A tyrosine that hydrogen-bonds to the binder stands out in this largely helical, hydrophobic site. It belongs to the target, a tetratricopeptide repeat (TPR)-like superfamily protein from Actinidia. Nothing here is measured experimentally: structures and binding effects alike are computed predictions.

Target sequence: MGFDSYIHVSNALISMYCKCGDVKEALYMFKNMHIKDPVTWNSMIAGYAQHGLALEAIDLFEEMTKQKKPETETITYLGVLSSCRHACFVQQGLFYFNSMAEYGLEPELDHYSCIVDLLGRAGDLEKARDFIRKLPNSPNGVIWGSLLSSCRVHENVWIRIEASNV

Starting minibinder: MSKSLKFLITLKIQVKLGKRKAEKLESEEDKKEALEEFDKLEKLLDKALDEKYADMAEEIEKIINDELAKN

The two are predicted to dock like this:
């Protein structure tokens, strides 16, 4: 059968349908592919995350990690973490963040920012502060900005004072 | 109809539908990029259809046009 000869066409269609806002057609293509490679999985997960379909992105990521020798990348984790942030899944988001090391992946600024925002939105401002304080570098304005926004929602004055010293 | 032919027809229909979606993008840069990629994919599929199924060109065109009319 010649389906694997055109895997790159199917991957491009998934990506372009997500970009065009038709996630349902992207999913149809994804489900009907006989062979899926890491680009196939990462493209569909990113499409779900970019459209705010957080549960779908997380479920598909879990399905991917059950594959024999699953492959994932920092961009896939960003999609999954942003989905946890959107759904306010604090423990699951922290689990995924910490699991990046199992794949040899180094968290980037955007991954840290997602976790700070997740903790802030969930009202875990002391955990957010503790997370920021353990970073190897000084916090940047984006991370502190996310924490300040969360302080306004949750009225935590001491976190606001520390963030304003950045 | 063979599985290989049905698969190629399905991909070409999806490329054509994708082009319709790309025309609605707000960013002209994104629209141009998307249309160029879909055009490259369609040319690859047209070559494959011509090489393997040239004798069925009218049937293939009818199937594609009928499916596009549903959308």
């Amino acid at each position: 059968m010649g389906f694997d000869s055109y895997i790159h066409v199917s991957n491009a269609l998934i990506s372009m349908y997500c970009k065009c806002g038709d996630v349902k057609e992207a999913l149809y293509m994804f489900k009907n592919m006989h062979i899926k490679d890491p680009v196939t999985w990462n493209s569909m997960i990113a499409g779900y995350a970019q459209h705010g379909l957080a549960l779908e992105a997380i479920d598909l990521f879990e399905e991917m990690t059950k594959q024999k020798k699953p492959e994932t990348e920092t961009i896939t984790y960003l999609g999954v973490l942003s989905s946890c942030r959107h759904a306010c899944f604090v423990q699951q988001g922290l689990f995924y963040f910490n699991s990046m090391a199992e794949y040899g992946l180094e968290p980037e600024l955007d991954h840290y920012s997602c976790i700070v925002d997740l903790l802030g939105r969930a009202g875990d401002l002391e955990k957010a502060r503790d997370f920021i304080r353990k970073l190897p570098n000084s916090p940047n304005g984006v991370i502190w900005g996310s924490l300040l926004s969360s302080c306004r929602v949750h009225e935590n004055v001491w976190i606001r004072i520390e963030a304003s010293n950045v | 109809m063979s599985k290989s032919l049905k698969f190629l027809i399905t991909l070409k229909i999806q490329v054509k539908l994708g082009k319709r979606k790309a025309e609605k993008l707000e960013s002209e840069e994104d629209k141009k990029e998307a249309l160029e990629e879909f055009d490259k994919l369609e040319k690859l599929l047209d070559k494959a259809l011509d090489e393997k199924y040239a004798d069925m060109a009218e049937e293939i065109e009818k199937i594609i046009n009928d499916e596009l009319a549903k959308n």

The binder's first helix runs from target F3 and Y6, past L13, to that tyrosine, Y17, and nearby D22. Its second helix rests against target Y6, V9, A12, L13 and M16. Each trial makes substitutions in the incumbent, the best binder so far, and is judged against it.

What does L11M+K21E+A48V do to the starting design?

Result: Predicted affinity decreases. In the incumbent, binder L11 lies against target Y6 and V9, K21 forms a salt bridge with target D22, and A48 grazes target Y6. The variant cannot be placed reliably. Glutamate facing aspartate may be repulsive, but that effect is not separated from the other substitutions.

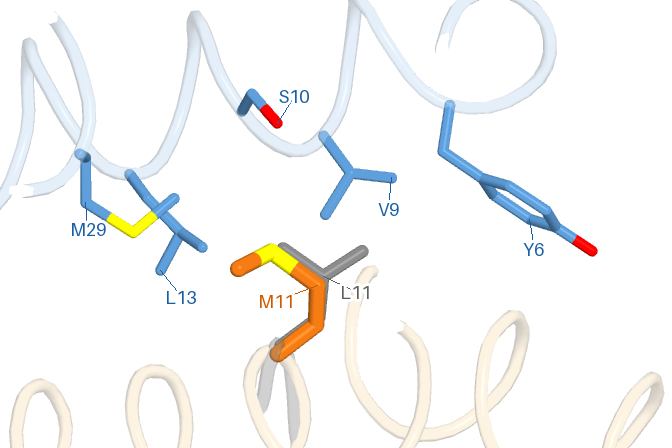
L11M laid onto the earlier pose near target Y6, V9 and L13, with the old side chain gray, the new one orange and target residues blue. Throughout, dashed lines are the polar contacts of just the one model drawn; the text counts only contacts that most of the models share.

How does S4T+V15W+L17P fare?

Result: This is expected to be a weaker binder. Before the change, binder V15 sits against target L13, while S4 and L17 only brush target M1 and Y17, respectively. The new binding geometry is uncertain. Proline could disrupt the first helix, and tryptophan could crowd target L13.

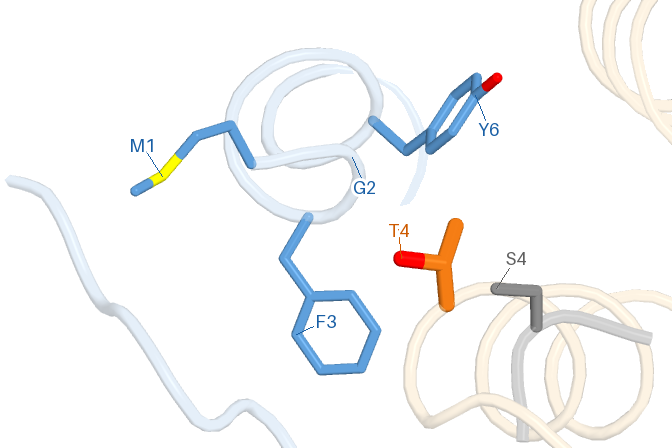
S4T with target M1, F3 and Y6.

What follows from K3W+L41M?

Result: Predicted affinity falls. Binder K3 hardly reaches target F3, whereas L41 covers target V9 and A12. With no dependable model of the new complex, either the bulky tryptophan or the more flexible methionine could be responsible.

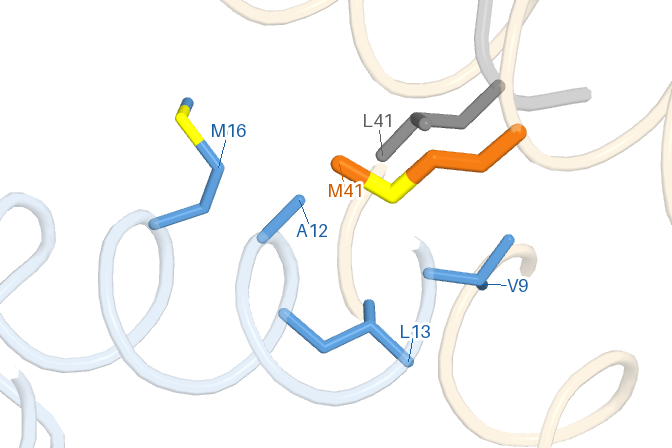
L41M with target V9, A12, L13 and M16.

What is the effect of Q14E alone?

Result: Weaker binding is expected. Binder Q14 leans on target L13 and M29 and makes both backbone and side-chain hydrogen bonds with target Y17; the variant has no well-defined placement. Glutamate has a similar shape but loses the amide donor and adds a charge, probably costly beside hydrophobic residues.

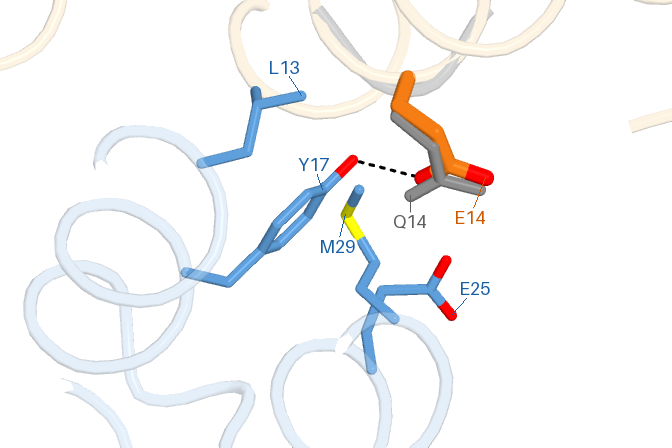
Q14E with target L13, Y17, E25 and M29.

How does S4E+V15I compare with the incumbent?

Result: Predicted affinity increases, and both substitutions carry forward. Binder position 4 trades a faint contact with target M1 for one with target Y6. Binder I15 meets target L13 as valine does, and its extra carbon may improve the fit. Glutamate also favors helices more than serine does, so either could contribute.

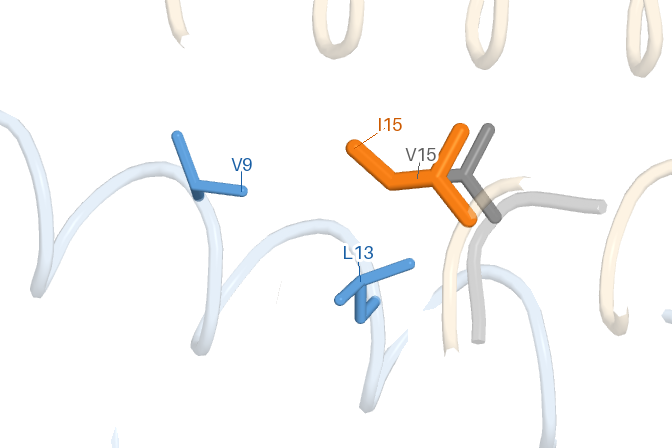
V15I with target V9 and L13.

What happens with Q14F+A22K?

Result: The pair lowers predicted affinity. In the incumbent, Q14 hydrogen-bonds to target Y17 and E25 and touches target M29, while A22 skims target C20. The variant's contacts are uncertain. Losing the amide or placing a long, charged lysine by that cysteine might account for the decrease.

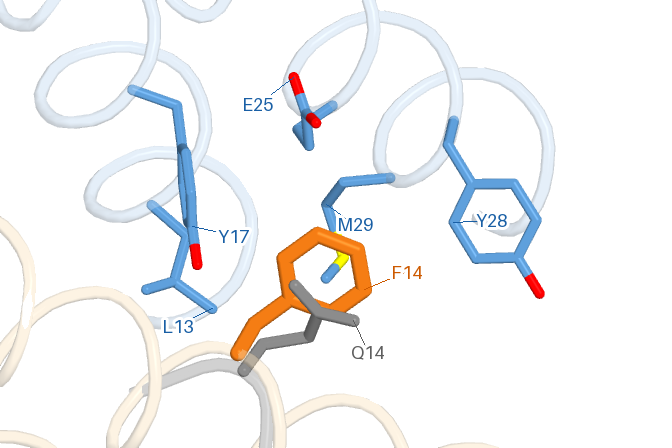
Q14F with target Y17, E25, Y28 and M29.

What does L44I change?

Result: Predicted affinity increases greatly, making this the new incumbent. Binder residue 44, on the second helix, has only marginal contact with target V9 before and after, so the contacts do not explain the gain. Moving the branch closer to the backbone may adjust how the helices sit together.

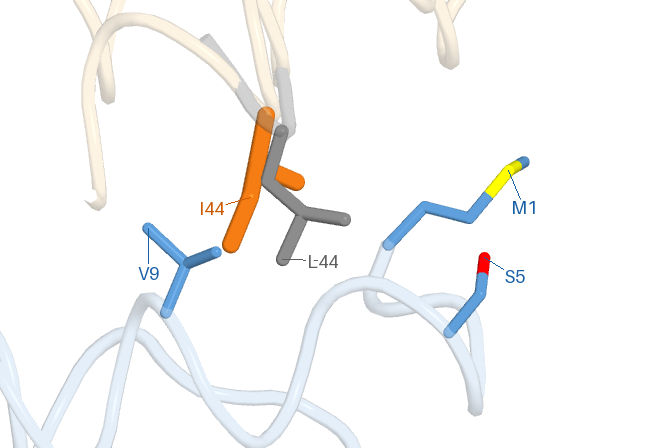
L44I with target M1, S5 and V9.

Where does L11H+F38N leave the design?

Result: It is expected to be a much weaker binder. Binder L11 rests on target V9, and F38 spans target L13 and M16; no trustworthy arrangement emerges once they are replaced. Both replacements are more polar, and removing the phenyl ring plausibly leaves a hydrophobic patch poorly covered.

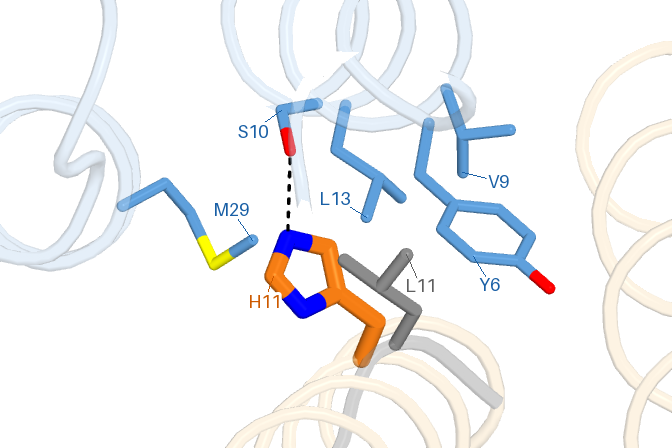
L11H with target Y6, V9 and L13.

What comes of Q14L+G18W+A22I?

Result: Predicted affinity drops sharply. Binder Q14 and G18 both make backbone hydrogen bonds with target Y17, and A22 lies at the edge of target C20. The new complex is poorly defined. Glycine probably permits a close approach that tryptophan obstructs, although the other substitutions may share the cost.

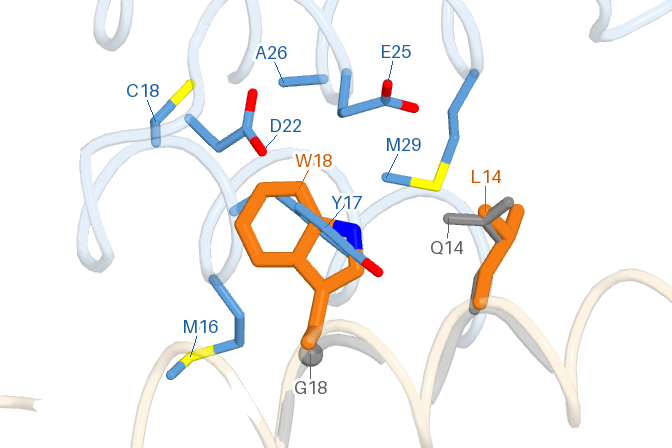
G18W and Q14L laid onto the earlier pose, with target M16, Y17, D22 and M29.

How does the binder respond to E37F?

Result: A large decrease in predicted affinity follows. Binder E37 lies against target M16, and the variant has no reliable placement. Phenylalanine often suits methionine, so this contact alone does not explain the loss. The ring may be too bulky, or the position may need an acidic tip facing water.

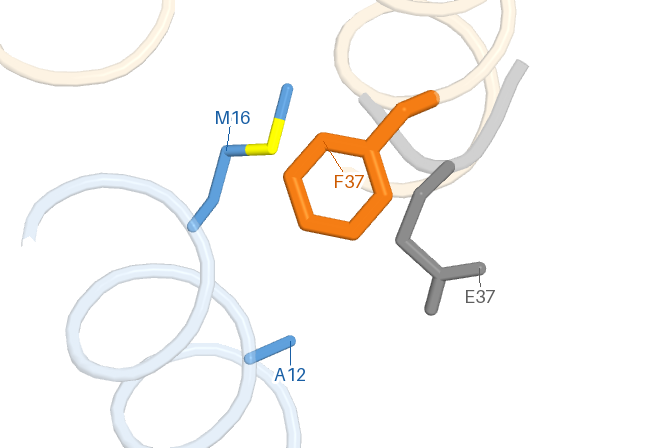
E37F with target A12 and M16.

What is the outcome of Q14F+I15V?

Result: Predicted affinity is essentially unchanged, and the incumbent stays. Binder F14 loses the side-chain hydrogen bond to target Y17, keeps the backbone one, and nestles against target Y17, Y28 and M29. Binder V15 still meets target L13, now joined by binder L11. Added packing may offset the lost bond. Phenylalanine is thus tolerated here, suggesting that the decrease with Q14F+A22K involves the lysine or the different background.

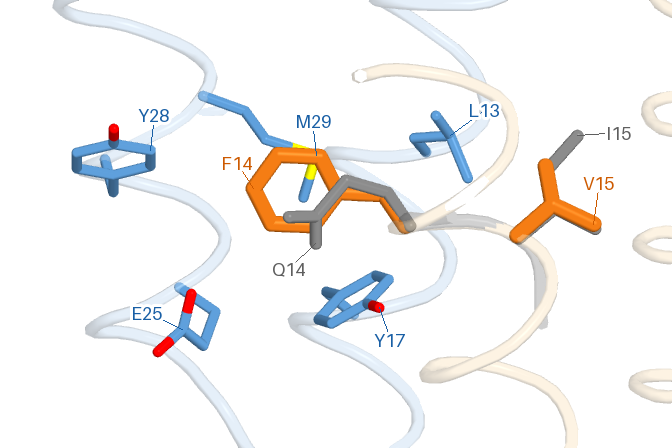
Q14F and I15V with target L13, Y17, Y28 and M29.

How does T10V+L11S+A48P perform?

Result: It is expected to be a stronger binder and becomes the incumbent. Binder position 10 has no consistent target contact in either form. Binder S11 gives up leucine's packing against target V9 and just grazes target L13, while P48 touches target Y6 less than alanine does. Elsewhere in the binder, Q14 loses its side-chain hydrogen bond to target Y17, I15 loosens from target L13, and L41 leaves target V9. These losses do not explain the improvement, and no single substitution can be credited.

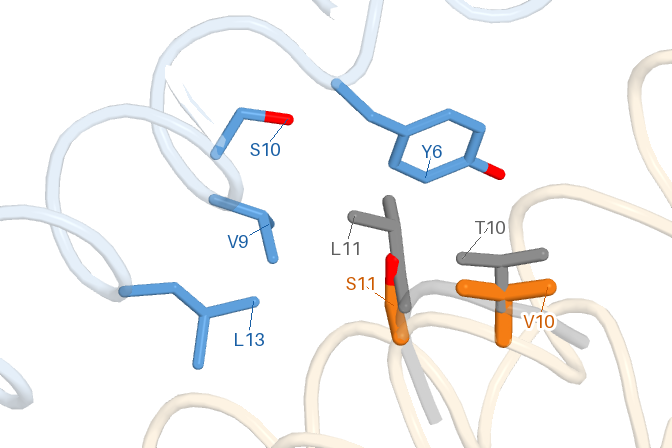
L11S and T10V with target Y6, V9, S10 and L13.

What does L41K do?

Result: Predicted affinity decreases steeply. Binder L41 fits against target A12 and L13, whereas the lysine variant cannot be positioned with confidence. The likely penalty is burying a charge against nonpolar side chains.

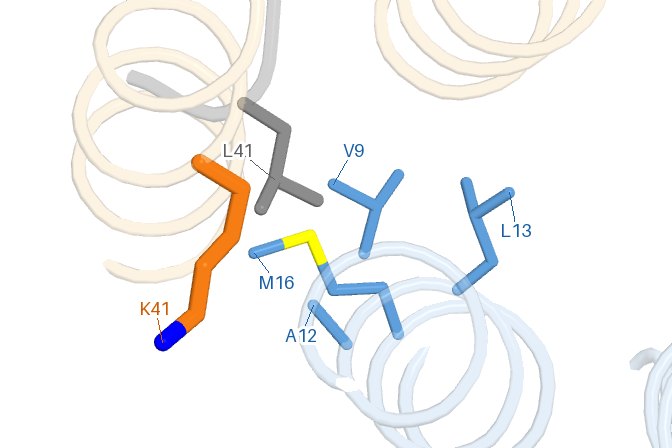
L41K with target V9, A12, L13 and M16.

What about E4Y+S11V?

Result: Much weaker binding is predicted. In this incumbent, E4 both presses against and hydrogen-bonds to target Y6, and S11 lightly touches target L13. The new contacts are unresolved. Tyrosine may fail to reproduce glutamate's interaction, though the branched valine could also interfere.

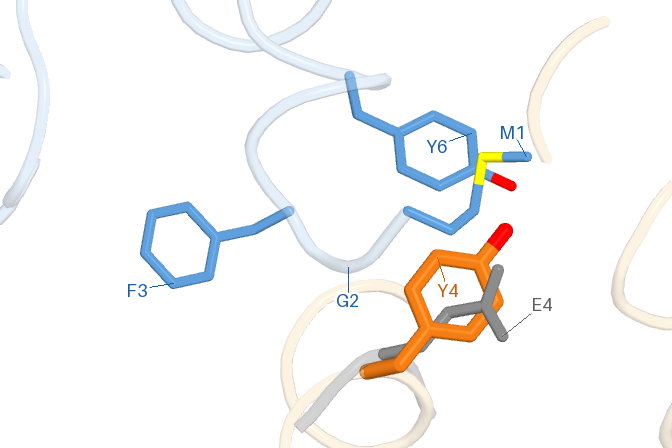
E4Y laid onto the earlier pose, with target M1, F3 and Y6.

How does E4V+E37K affect binding?

Result: The variant is expected to be a far weaker binder. Binder V4 loses the hydrogen bond and packing with target Y6 and merely brushes target M1 and F3. Binder K37 still lies on target M16 but brings positive charge close to target K19. The lost bond and added repulsion probably outweigh new packing of binder L41 on target V9 and binder L45 on target Y6.

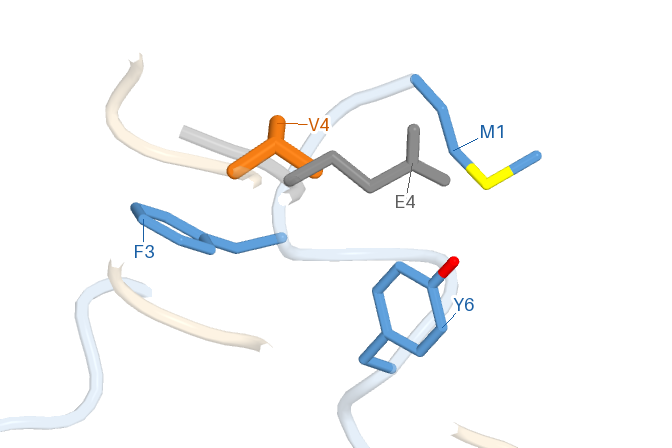
E4V with target M1, F3 and Y6.

How does Q14E+I15V+E37Y compare?

Result: Predicted affinity falls a long way. In the incumbent, Q14 rests against target L13 and M29 and makes a backbone hydrogen bond with target Y17, I15 skims target L13, and E37 meets target M16. The variant's placement is uncertain. Q14E alone and a ring at position 37 each lower predicted affinity in earlier trials, so both may contribute here.

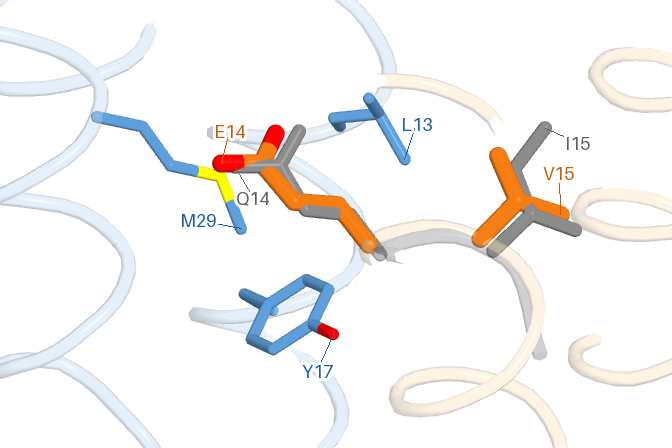
Q14E and I15V laid onto the earlier pose, with target L13, Y17 and M29.

What is the effect of G18F+P48L?

Result: Predicted affinity decreases greatly. Binder G18 makes a backbone hydrogen bond with target Y17, and P48 scarcely meets target Y6; the variant yields no convincing complex. As with G18W, a large ring may block the close approach, but neither trial isolates position 18.

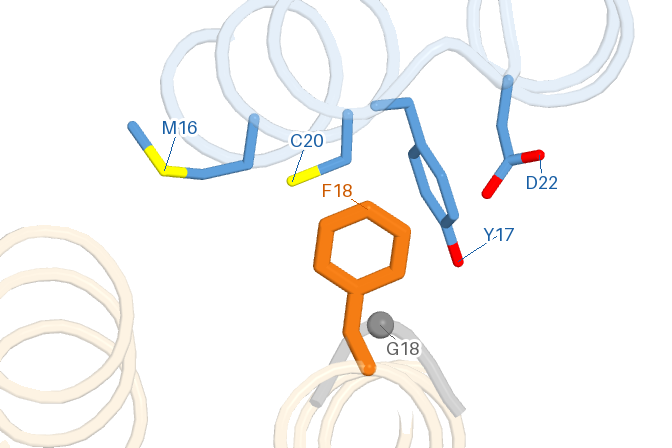
G18F with target M16, Y17, C20 and D22.

The best design overall carries S4E+T10V+L11S+V15I+L44I+A48P. It is expected to be a much stronger binder than the start, and its interface is modelled with confidence.

Final minibinder: MSKELKFLIVSKIQIKLGKRKAEKLESEEDKKEALEEFDKLEKILDKPLDEKYADMAEEIEKIINDELAKN

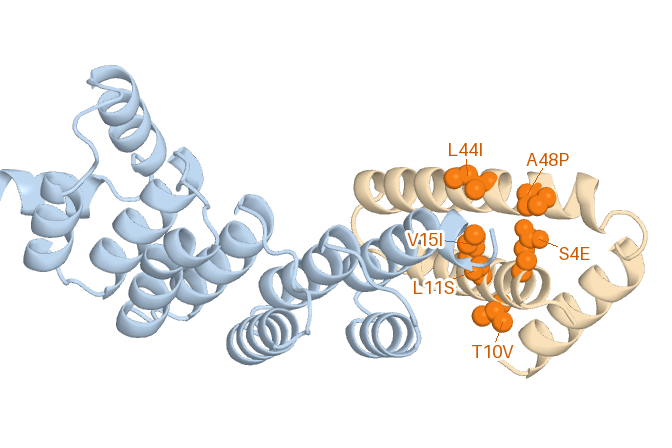
The whole final complex, with the target pale blue, the binder pale orange and the side chains that differ from the start as orange spheres.

The predictions favor a binder that covers the target's nonpolar face with hydrophobic side chains: F7 and L8 around target Y6, F38 across target L13, M16, Y17 and C20, L41 on target A12 and L13, L45 on target V9, and L25 on target C20. Isoleucine is preferred to leucine at binder position 44, although it makes little direct contact. Around target Y17, they favor keeping the backbone hydrogen bonds of binder Q14 and G18, with phenylalanine tolerated at position 14 in one background. Charged binder residues complete the interface: E4 hydrogen-bonds to target Y6, K21 pairs with target D22, and E37 lies along target M16.

The clearest things to avoid in the binder are glutamate at position 14, phenylalanine at 37 and lysine at 41, each of which lowers predicted affinity alone. Combined substitutions also argue, less directly, against large rings at 18, reversed charges at 21 or 37, and replacing E4 with valine or tyrosine.